Researcher: The target is a nucleotidyltransferase from Acetobacteraceae. Its sequence, possibly a single domain, is: MRGAFRFQDYLIHMRDAQADAVSFIGTMSREEFLQDRRTQQAVVMSLIIIGEAASKIINAWPEIKHTYPDIPWGAMRGMRNRIAHGYFAVDYGMVWDTVRDALPALGQQLDLLLKEIQRP

The starting design is a 77-residue minibinder: SKEELLRRIRELLEEIVAAGELPEEEAEELYEVFADVIESPTSAAVAMARYLIRAAGVSEEFKERLLRFLDEIVAEQ

A model of the two together, with the target as the first chain:
Amino acid sequence: MRGAFRFQDYLIHMRDAQADAVSFIGTMSREEFLQDRRTQQAVVMSLIIIGEAASKIINAWPEIKHTYPDIPWGAMRGMRNRIAHGYFAVDYGMVWDTVRDALPALGQQLDLLLKEIQRP
Amino acid sequence: SKEELLRRIRELLEEIVAAGELPEEEAEELYEVFADVIESPTSAAVAMARYLIRAAGVSEEFKERLLRFLDEIVAEQ
């Protein structure tokens, strides 16, 4: 029971951060995003939260990769690791591409998973 | 087969590590990323894989080889 709440909590945090990243960009164009340091940093923080939650889930429930393979667990952790290690400058064009190309589908998959584990 | 694709990406990553361009830990991270795509090539998995390949501190030649392999995985599934 307690483990199920922690799993749900991590998923909810991940979903909230996913929605935040999408919302922070809002209706901005790519060019507007590339010039807006505040939004860039807010979106990067959301990506870090997503990856940290994914890392916690993988570590606690390693079978998740096989049970829900449509969610890119390893890629989300890898993304957080690249950003957090800060060795190379963050490419905000690629951040934009990630939010636009990956996050909407991620949100749909997280919603499906949350519905499945919250059913009585 | 998925096993063959995993073997091929493992070999490529080992080549990059042997060339001194990628630490073993980062190679394992990329291996997991490719494993995600091989298991399920969703738009999210592919987009994140492209990000991570481009963020890797490896030569453009190795980046192109990794990106071509990613495209091959997607086309085959």
């Amino acid at each position: 029971m307690r483990g199920a709440f922690r799993f749900q909590d991590y998923l909810i945090h991940m979903r909230d951060a996913q929605a935040d990243a999408v919302s922070f960009i809002g209706t901005m164009s790519r060019e507007e995003f590339l010039q807006d340091r505040r939004t860039q940093q807010a979106v990067v923080m959301s990506l870090i939260i997503i990856g940290e939650a994914a890392s916690k889930i993988i570590n606690a429930w390693p079978e998740i990769k096989h049970t829900y393979p449509d969610i890119p667990w390893g890629a989300m952790r890898g993304m957080r690791n690249r950003i957090a290690h800060g060795y190379f400058a963050v490419d905000y064009g690629m951040v934009w591409d990630t939010v636009r190309d990956a996050l909407p589908a991620l949100g749909q998959q997280l919603d499906l998973l949350l519905k499945e584990i919250q059913r009585p | 087969s998925k096993e063959e694709l995993l073997r091929r990406i493992r070999e490529l990553l080992e080549e990059i590590v042997a060339a001194g361009e990628l630490p073993e830990e980062e190679a394992e991270e990329l291996y997991e990323v490719f494993a995600d795509v091989i298991e399920s090539p969703t738009s999210a998995a592919v987009a994140m894989a492209r990000y991570l390949i481009r963020a890797a501190g490896v030569s453009e030649e190795f980046k192109e080889r990794l990106l071509r392999f990613l495209d091959e995985i997607v086309a085959e599934q």

Where does it sit?

Modeller: On a mostly helical surface running from target K65 to Q109, including a loop with P69, D70 and P72. The binder presents its second and third helices and the loop between them. All structures and binding changes here are computed, not measured.

Researcher: What about A44L? This third-helix alanine rests against target P72 and A102.

Modeller: It is predicted to bind worse. Leucine also reaches target L106, but binder T42 and A47 lose their contacts, so the extra bulk may push its neighbours away.

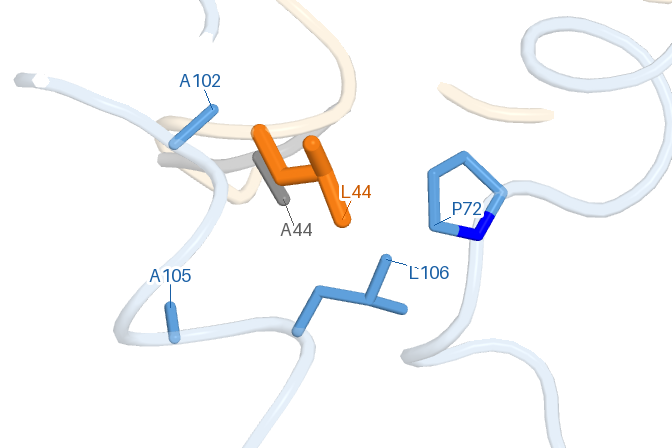
A44L beside target P72, A102 and L106, with the old side chain gray, the new one orange and target residues blue. Here and below, any dashes link polar atoms that lie close in one sampled model; only those that persist from model to model count as bonds in the text.

Researcher: And E32D+V33I+M48D? In the second helix, E32 forms salt bridges with target K65 and R77, and V33 touches A75. In the third, M48 lies against target A75, M76 and A102.

Modeller: Predicted binding is far weaker, with no reliable pose. Burying an aspartate among nonpolar residues is a plausible cause, though the swaps are not separated.

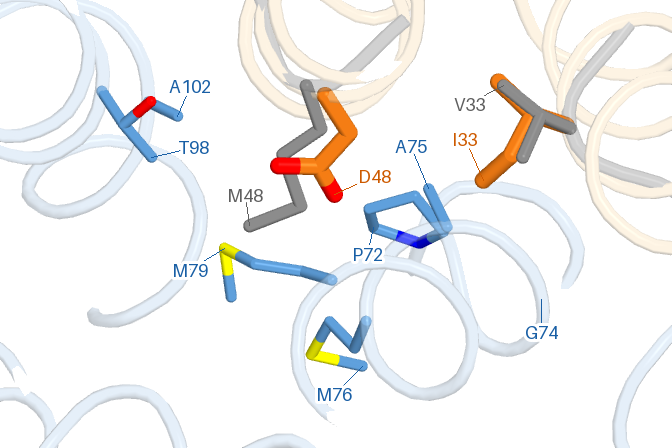
M48D and V33I, laid onto the earlier pose, near target A75, M76 and A102.

Researcher: What does M48Q do alone at that spot?

Modeller: It is predicted to weaken binding greatly, and the binder's placement becomes uncertain. Glutamine is about methionine's size, so its polar amide is the likely problem.

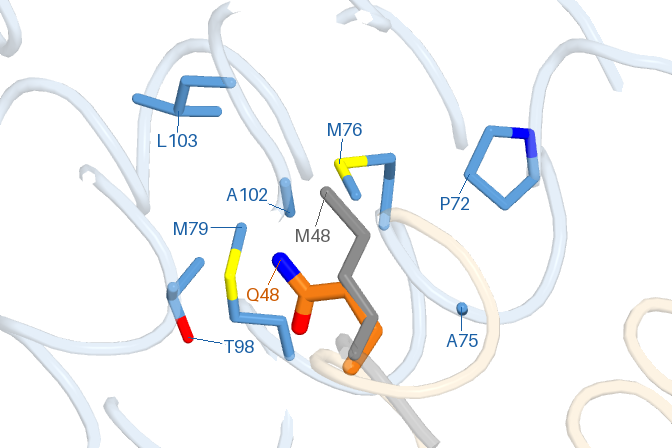
M48Q among target A75, M76, M79 and A102.

Researcher: How about D36Y? This second-helix aspartate touches target P72 and hydrogen-bonds to the backbone of G74 and A75.

Modeller: The candidate is predicted to bind much worse, without a trustworthy pose. Backbone NH groups at the start of a helix suit a carboxylate, which a bulky ring probably cannot replace.

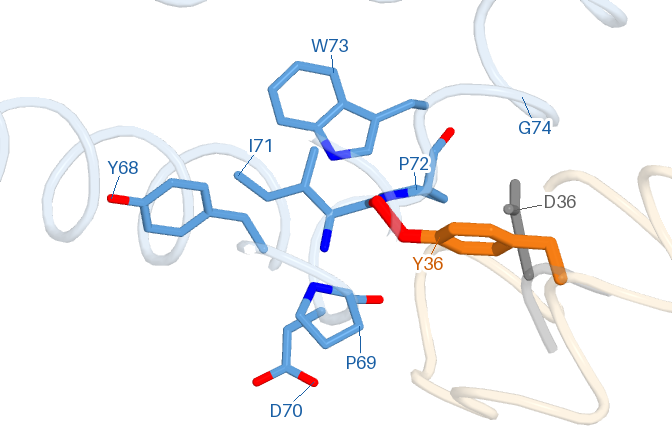
D36Y near target P72, W73 and G74.

Researcher: Take E29H+T42K+A47M. Binder E29 hydrogen-bonds to target N81 and pairs with R82, loop residue T42 touches D70, and A47 meets D101 and A102.

Modeller: Together they are predicted to weaken binding sharply. The new residues keep most of those partners, but the salt bridge goes, and binder E26 and L52 no longer lie against R82. No single swap can be blamed.

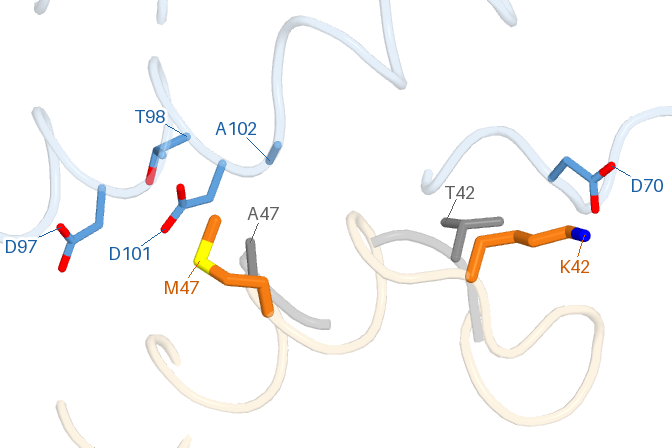
A47M and T42K with target D70, D101 and A102.

Researcher: What if E29Q removes just the charge facing target N81 and R82?

Modeller: Predicted binding is about the same. Glutamine still touches N81, but its hydrogen bond is gone, as are the R82 salt bridges from both positions 29 and 26. Binder A55 gains contact with R82, perhaps compensating. The starting sequence remains the working design.

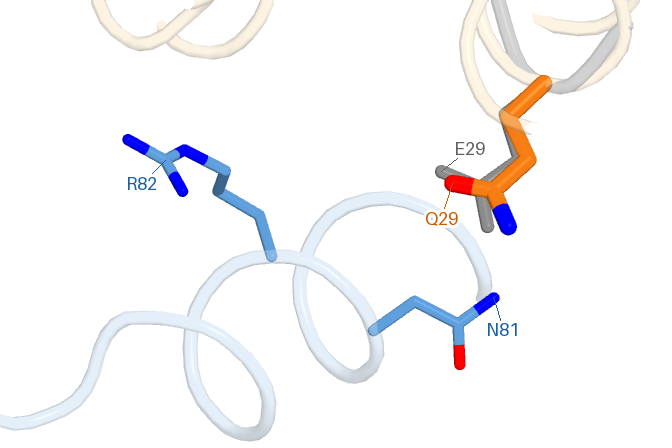
E29Q next to target N81 and R82.

Researcher: And M48K, replacing the methionine against target A75, M76 and A102?

Modeller: It is predicted to bind far worse, with no dependable placement. Lysine is long and flexible too, but its charged tip presumably suits this greasy patch as poorly as glutamine's amide.

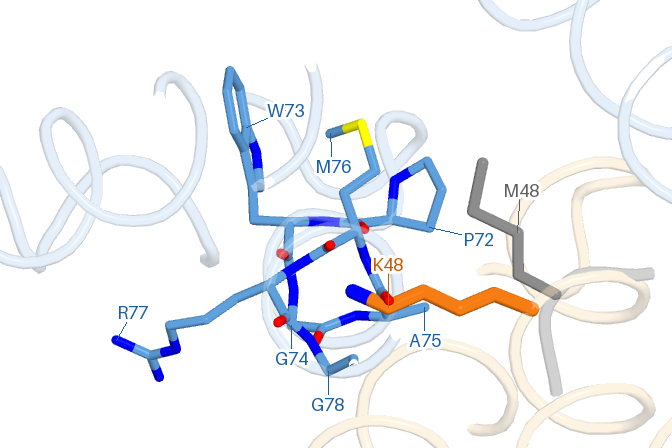
M48K, laid onto the earlier pose, near target A75 and M76.

Researcher: What about E26S? This second-helix glutamate lies against target R82 and pairs with its charge.

Modeller: Binding is predicted to stay much the same, so the swap is not kept. Serine only grazes R82. That salt bridge seems dispensable, perhaps because water competes for it.

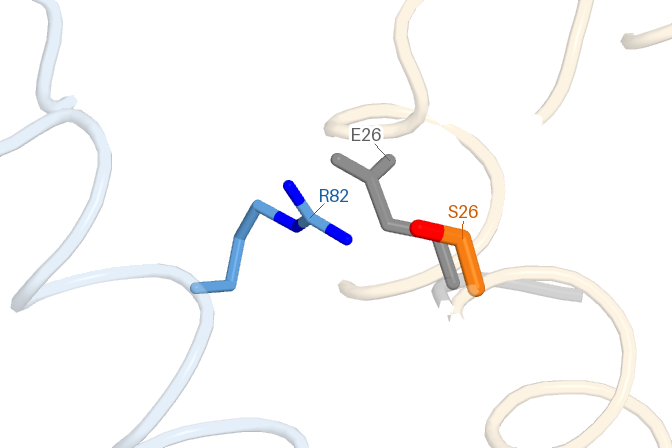
E26S beside target R82.

Researcher: Consider E32D+A45R+A55V. E32 pairs with target K65 and R77, while third-helix A45 and A55 only brush P72 and M94, respectively.

Modeller: Predicted binding drops steeply, and no convincing pose emerges. Arginine might crowd the target's loop, or aspartate fall short of its partners, but this candidate cannot tell us which.

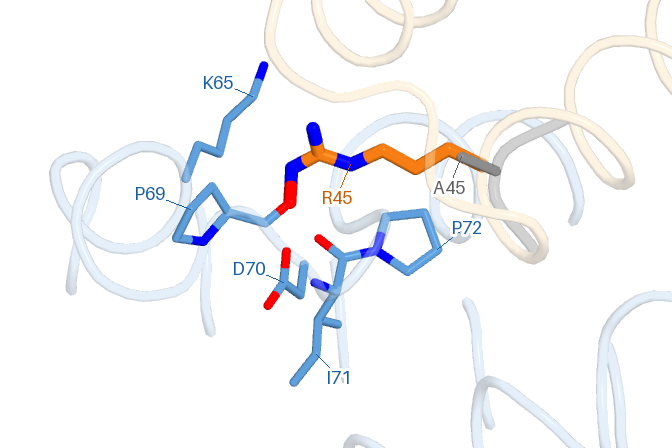
A45R near target K65, D70 and P72.

Researcher: And E32L+D36P+E39D? These second-helix acids meet target K65 and R77, the stretch from P72 to A75, and P69, respectively.

Modeller: The combination is predicted to bind much worse, and its position is unresolved. Two carboxylates disappear and proline may kink the helix, and either could contribute.

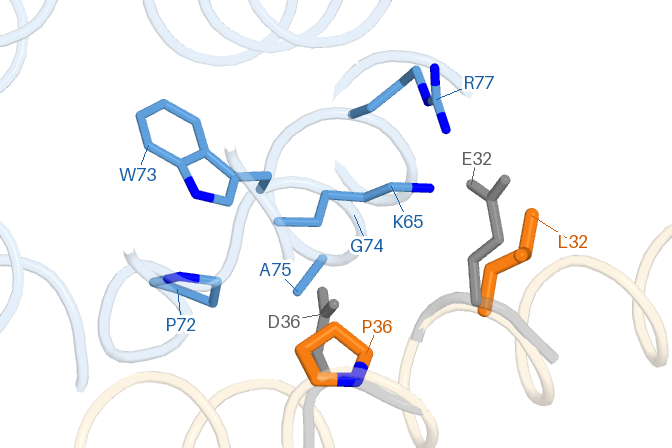
D36P and E32L near target K65, G74, A75 and R77.

Researcher: What of E29I+A47R+R54Y? E29 engages target N81 and R82, A47 touches D101 and A102, and third-helix R54 leans on M94.

Modeller: They are predicted to weaken binding greatly. Isoleucine meets target G78 and N81, arginine gains a salt bridge to D101, and tyrosine stays on M94. Binder M48 loses A102, however, hinting that the central packing is disturbed.

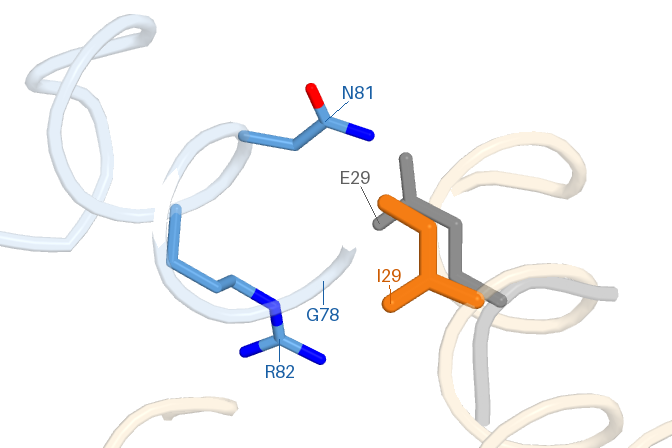
E29I with target G78, N81 and R82.

Researcher: How does E32L fare alone, replacing the partner of target K65 and R77?

Modeller: It is predicted to bind worse. Leucine hardly reaches either residue and cannot pair with them, suggesting that this acid matters more than those facing R82.

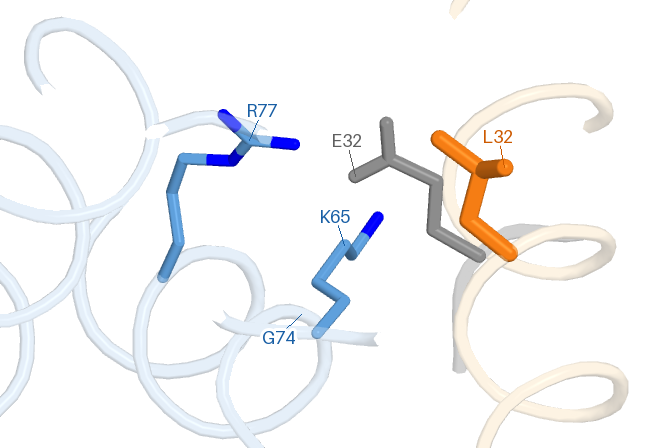
E32L near target K65 and R77.

Researcher: Take A44H+A47E+R54W. A44 touches target P72 and A102, A47 touches D101 and A102, and R54 touches M94.

Modeller: Predicted binding is much weaker. Histidine adds target A105, L106 and a hydrogen bond to the D70 backbone, and tryptophan adds D91. But glutamate sits close to D101, and repulsion or crowding may outweigh those gains.

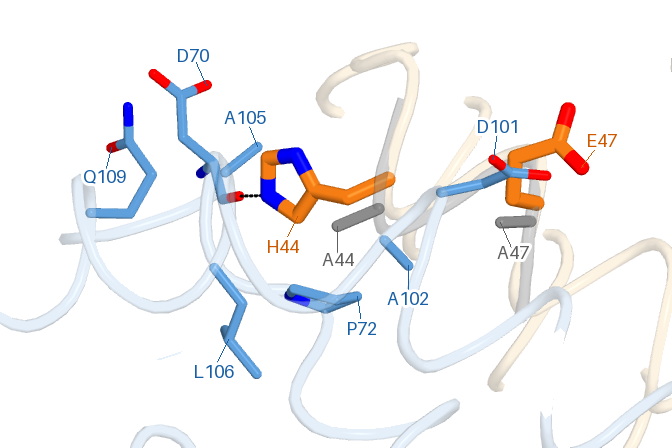
A44H and A47E with target D70, P72, D101 and A102.

Researcher: And S43T+M48F? Third-helix S43 skims target D101 and A105, while M48 rests on A75, M76 and A102.

Modeller: This pair is predicted to bind far better and becomes the working design. Threonine settles against target A105. Phenylalanine keeps methionine's partners and adds P72, M79, T98 and L106, probably filling a nonpolar pocket more fully, though neither swap is isolated. Nearby, binder T42 gains a hydrogen bond to the D70 backbone, and D36 trades its P72 and G74 contacts for a salt bridge with K65.

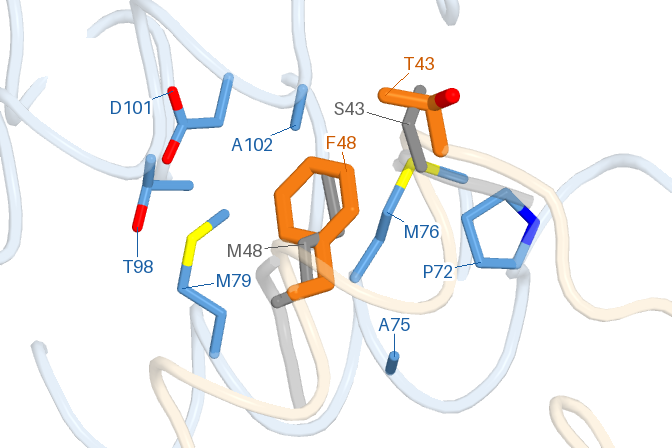
M48F and S43T among target P72, A75, M76, M79, T98 and A102.

Researcher: On that design, what does A55E do? The alanine has only glancing contact with target M94.

Modeller: It is predicted to weaken binding sharply. Glutamate lies against M94 but brings its charge near target D91, and that repulsion is the likely cost.

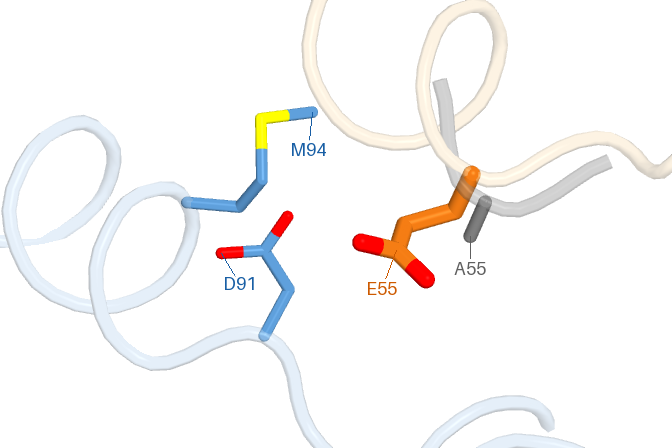
A55E beside target D91 and M94.

Researcher: What about Y51F? This third-helix tyrosine sits against target M79, M94 and V95.

Modeller: It is predicted to strengthen binding and joins the working design. The ring keeps M79 and M94 and exchanges V95 for I83. These neighbours are all nonpolar, so shedding the hydroxyl probably avoids burying an unpaired polar group.

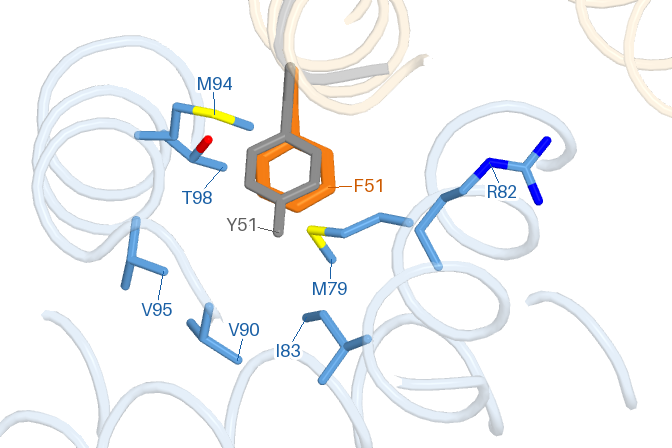
Y51F among target M79, I83, M94 and V95.

Researcher: And D36E+A47G+L52N? D36 now pairs with target K65, A47 touches D101 and A102, and third-helix L52 lies on A75 and G78.

Modeller: The candidate is predicted to bind better, and all three swaps carry forward. The longer glutamate hydrogen-bonds to the target backbone at W73, G74 and A75, while binder E32 pairs with K65. Asparagine bonds to the backbone of A75 and M79, and its own backbone to R82. Glycine makes little contact, and binder F48 now reaches L103. Better hydrogen bonding may explain the gain, but the credit cannot be divided.

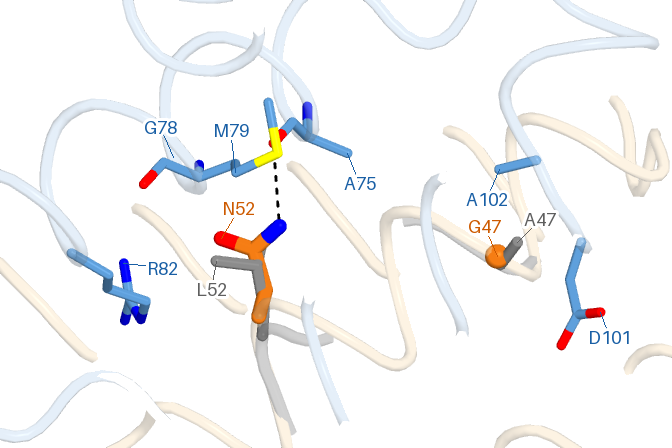
L52N and A47G with target A75, M79, R82 and A102.

Researcher: How about L30F? This second-helix leucine scarcely meets target R82.

Modeller: Predicted binding is essentially unchanged, so leucine stays. The ring lies on R82 and binder N52 gains a hydrogen bond there, but E29 loses its salt bridge, possibly an even trade.

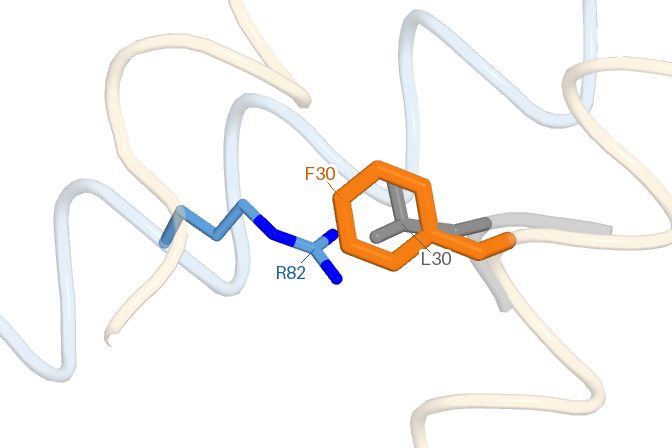
L30F beside target R82.

Researcher: Which design comes out best overall?

Modeller: The one carrying D36E+S43T+A47G+M48F+Y51F+L52N. It is predicted to bind far better than the start, with a confidently modelled interface. Its sequence is: SKEELLRRIRELLEEIVAAGELPEEEAEELYEVFAEVIESPTTAAVGFARFNIRAAGVSEEFKERLLRFLDEIVAEQ

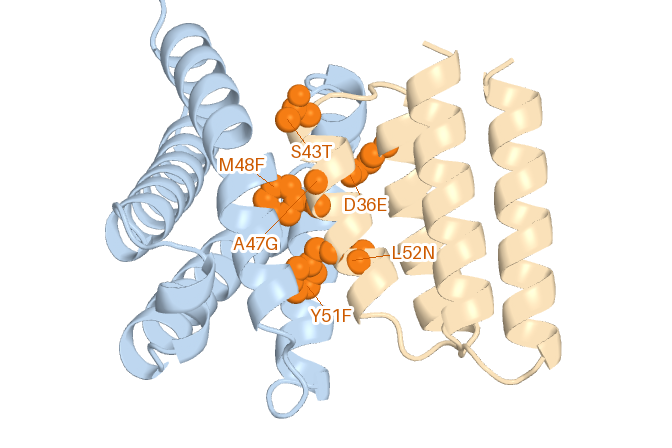
The final complex, with the target pale blue, the binder pale orange and side chains that differ from the start as orange spheres.

Researcher: So what does this target want from a binder?

Modeller: The predictions favor a nonpolar centre: phenylalanine at binder position 48, in the pocket around target M76, M79 and A102, and another at 51, against M79, I83 and M94. Around it they favor an acid at 32 for target K65 and, as part of combined swaps, glutamate at 36 and asparagine at 52 for the target's backbone, with threonine at 43. Small residues seem safest at 44 and 47, while the salt bridges to target R82 look optional. They argue against polar or charged side chains at 48, a bulky ring at 36, and acids facing target D91 or, less certainly, D101.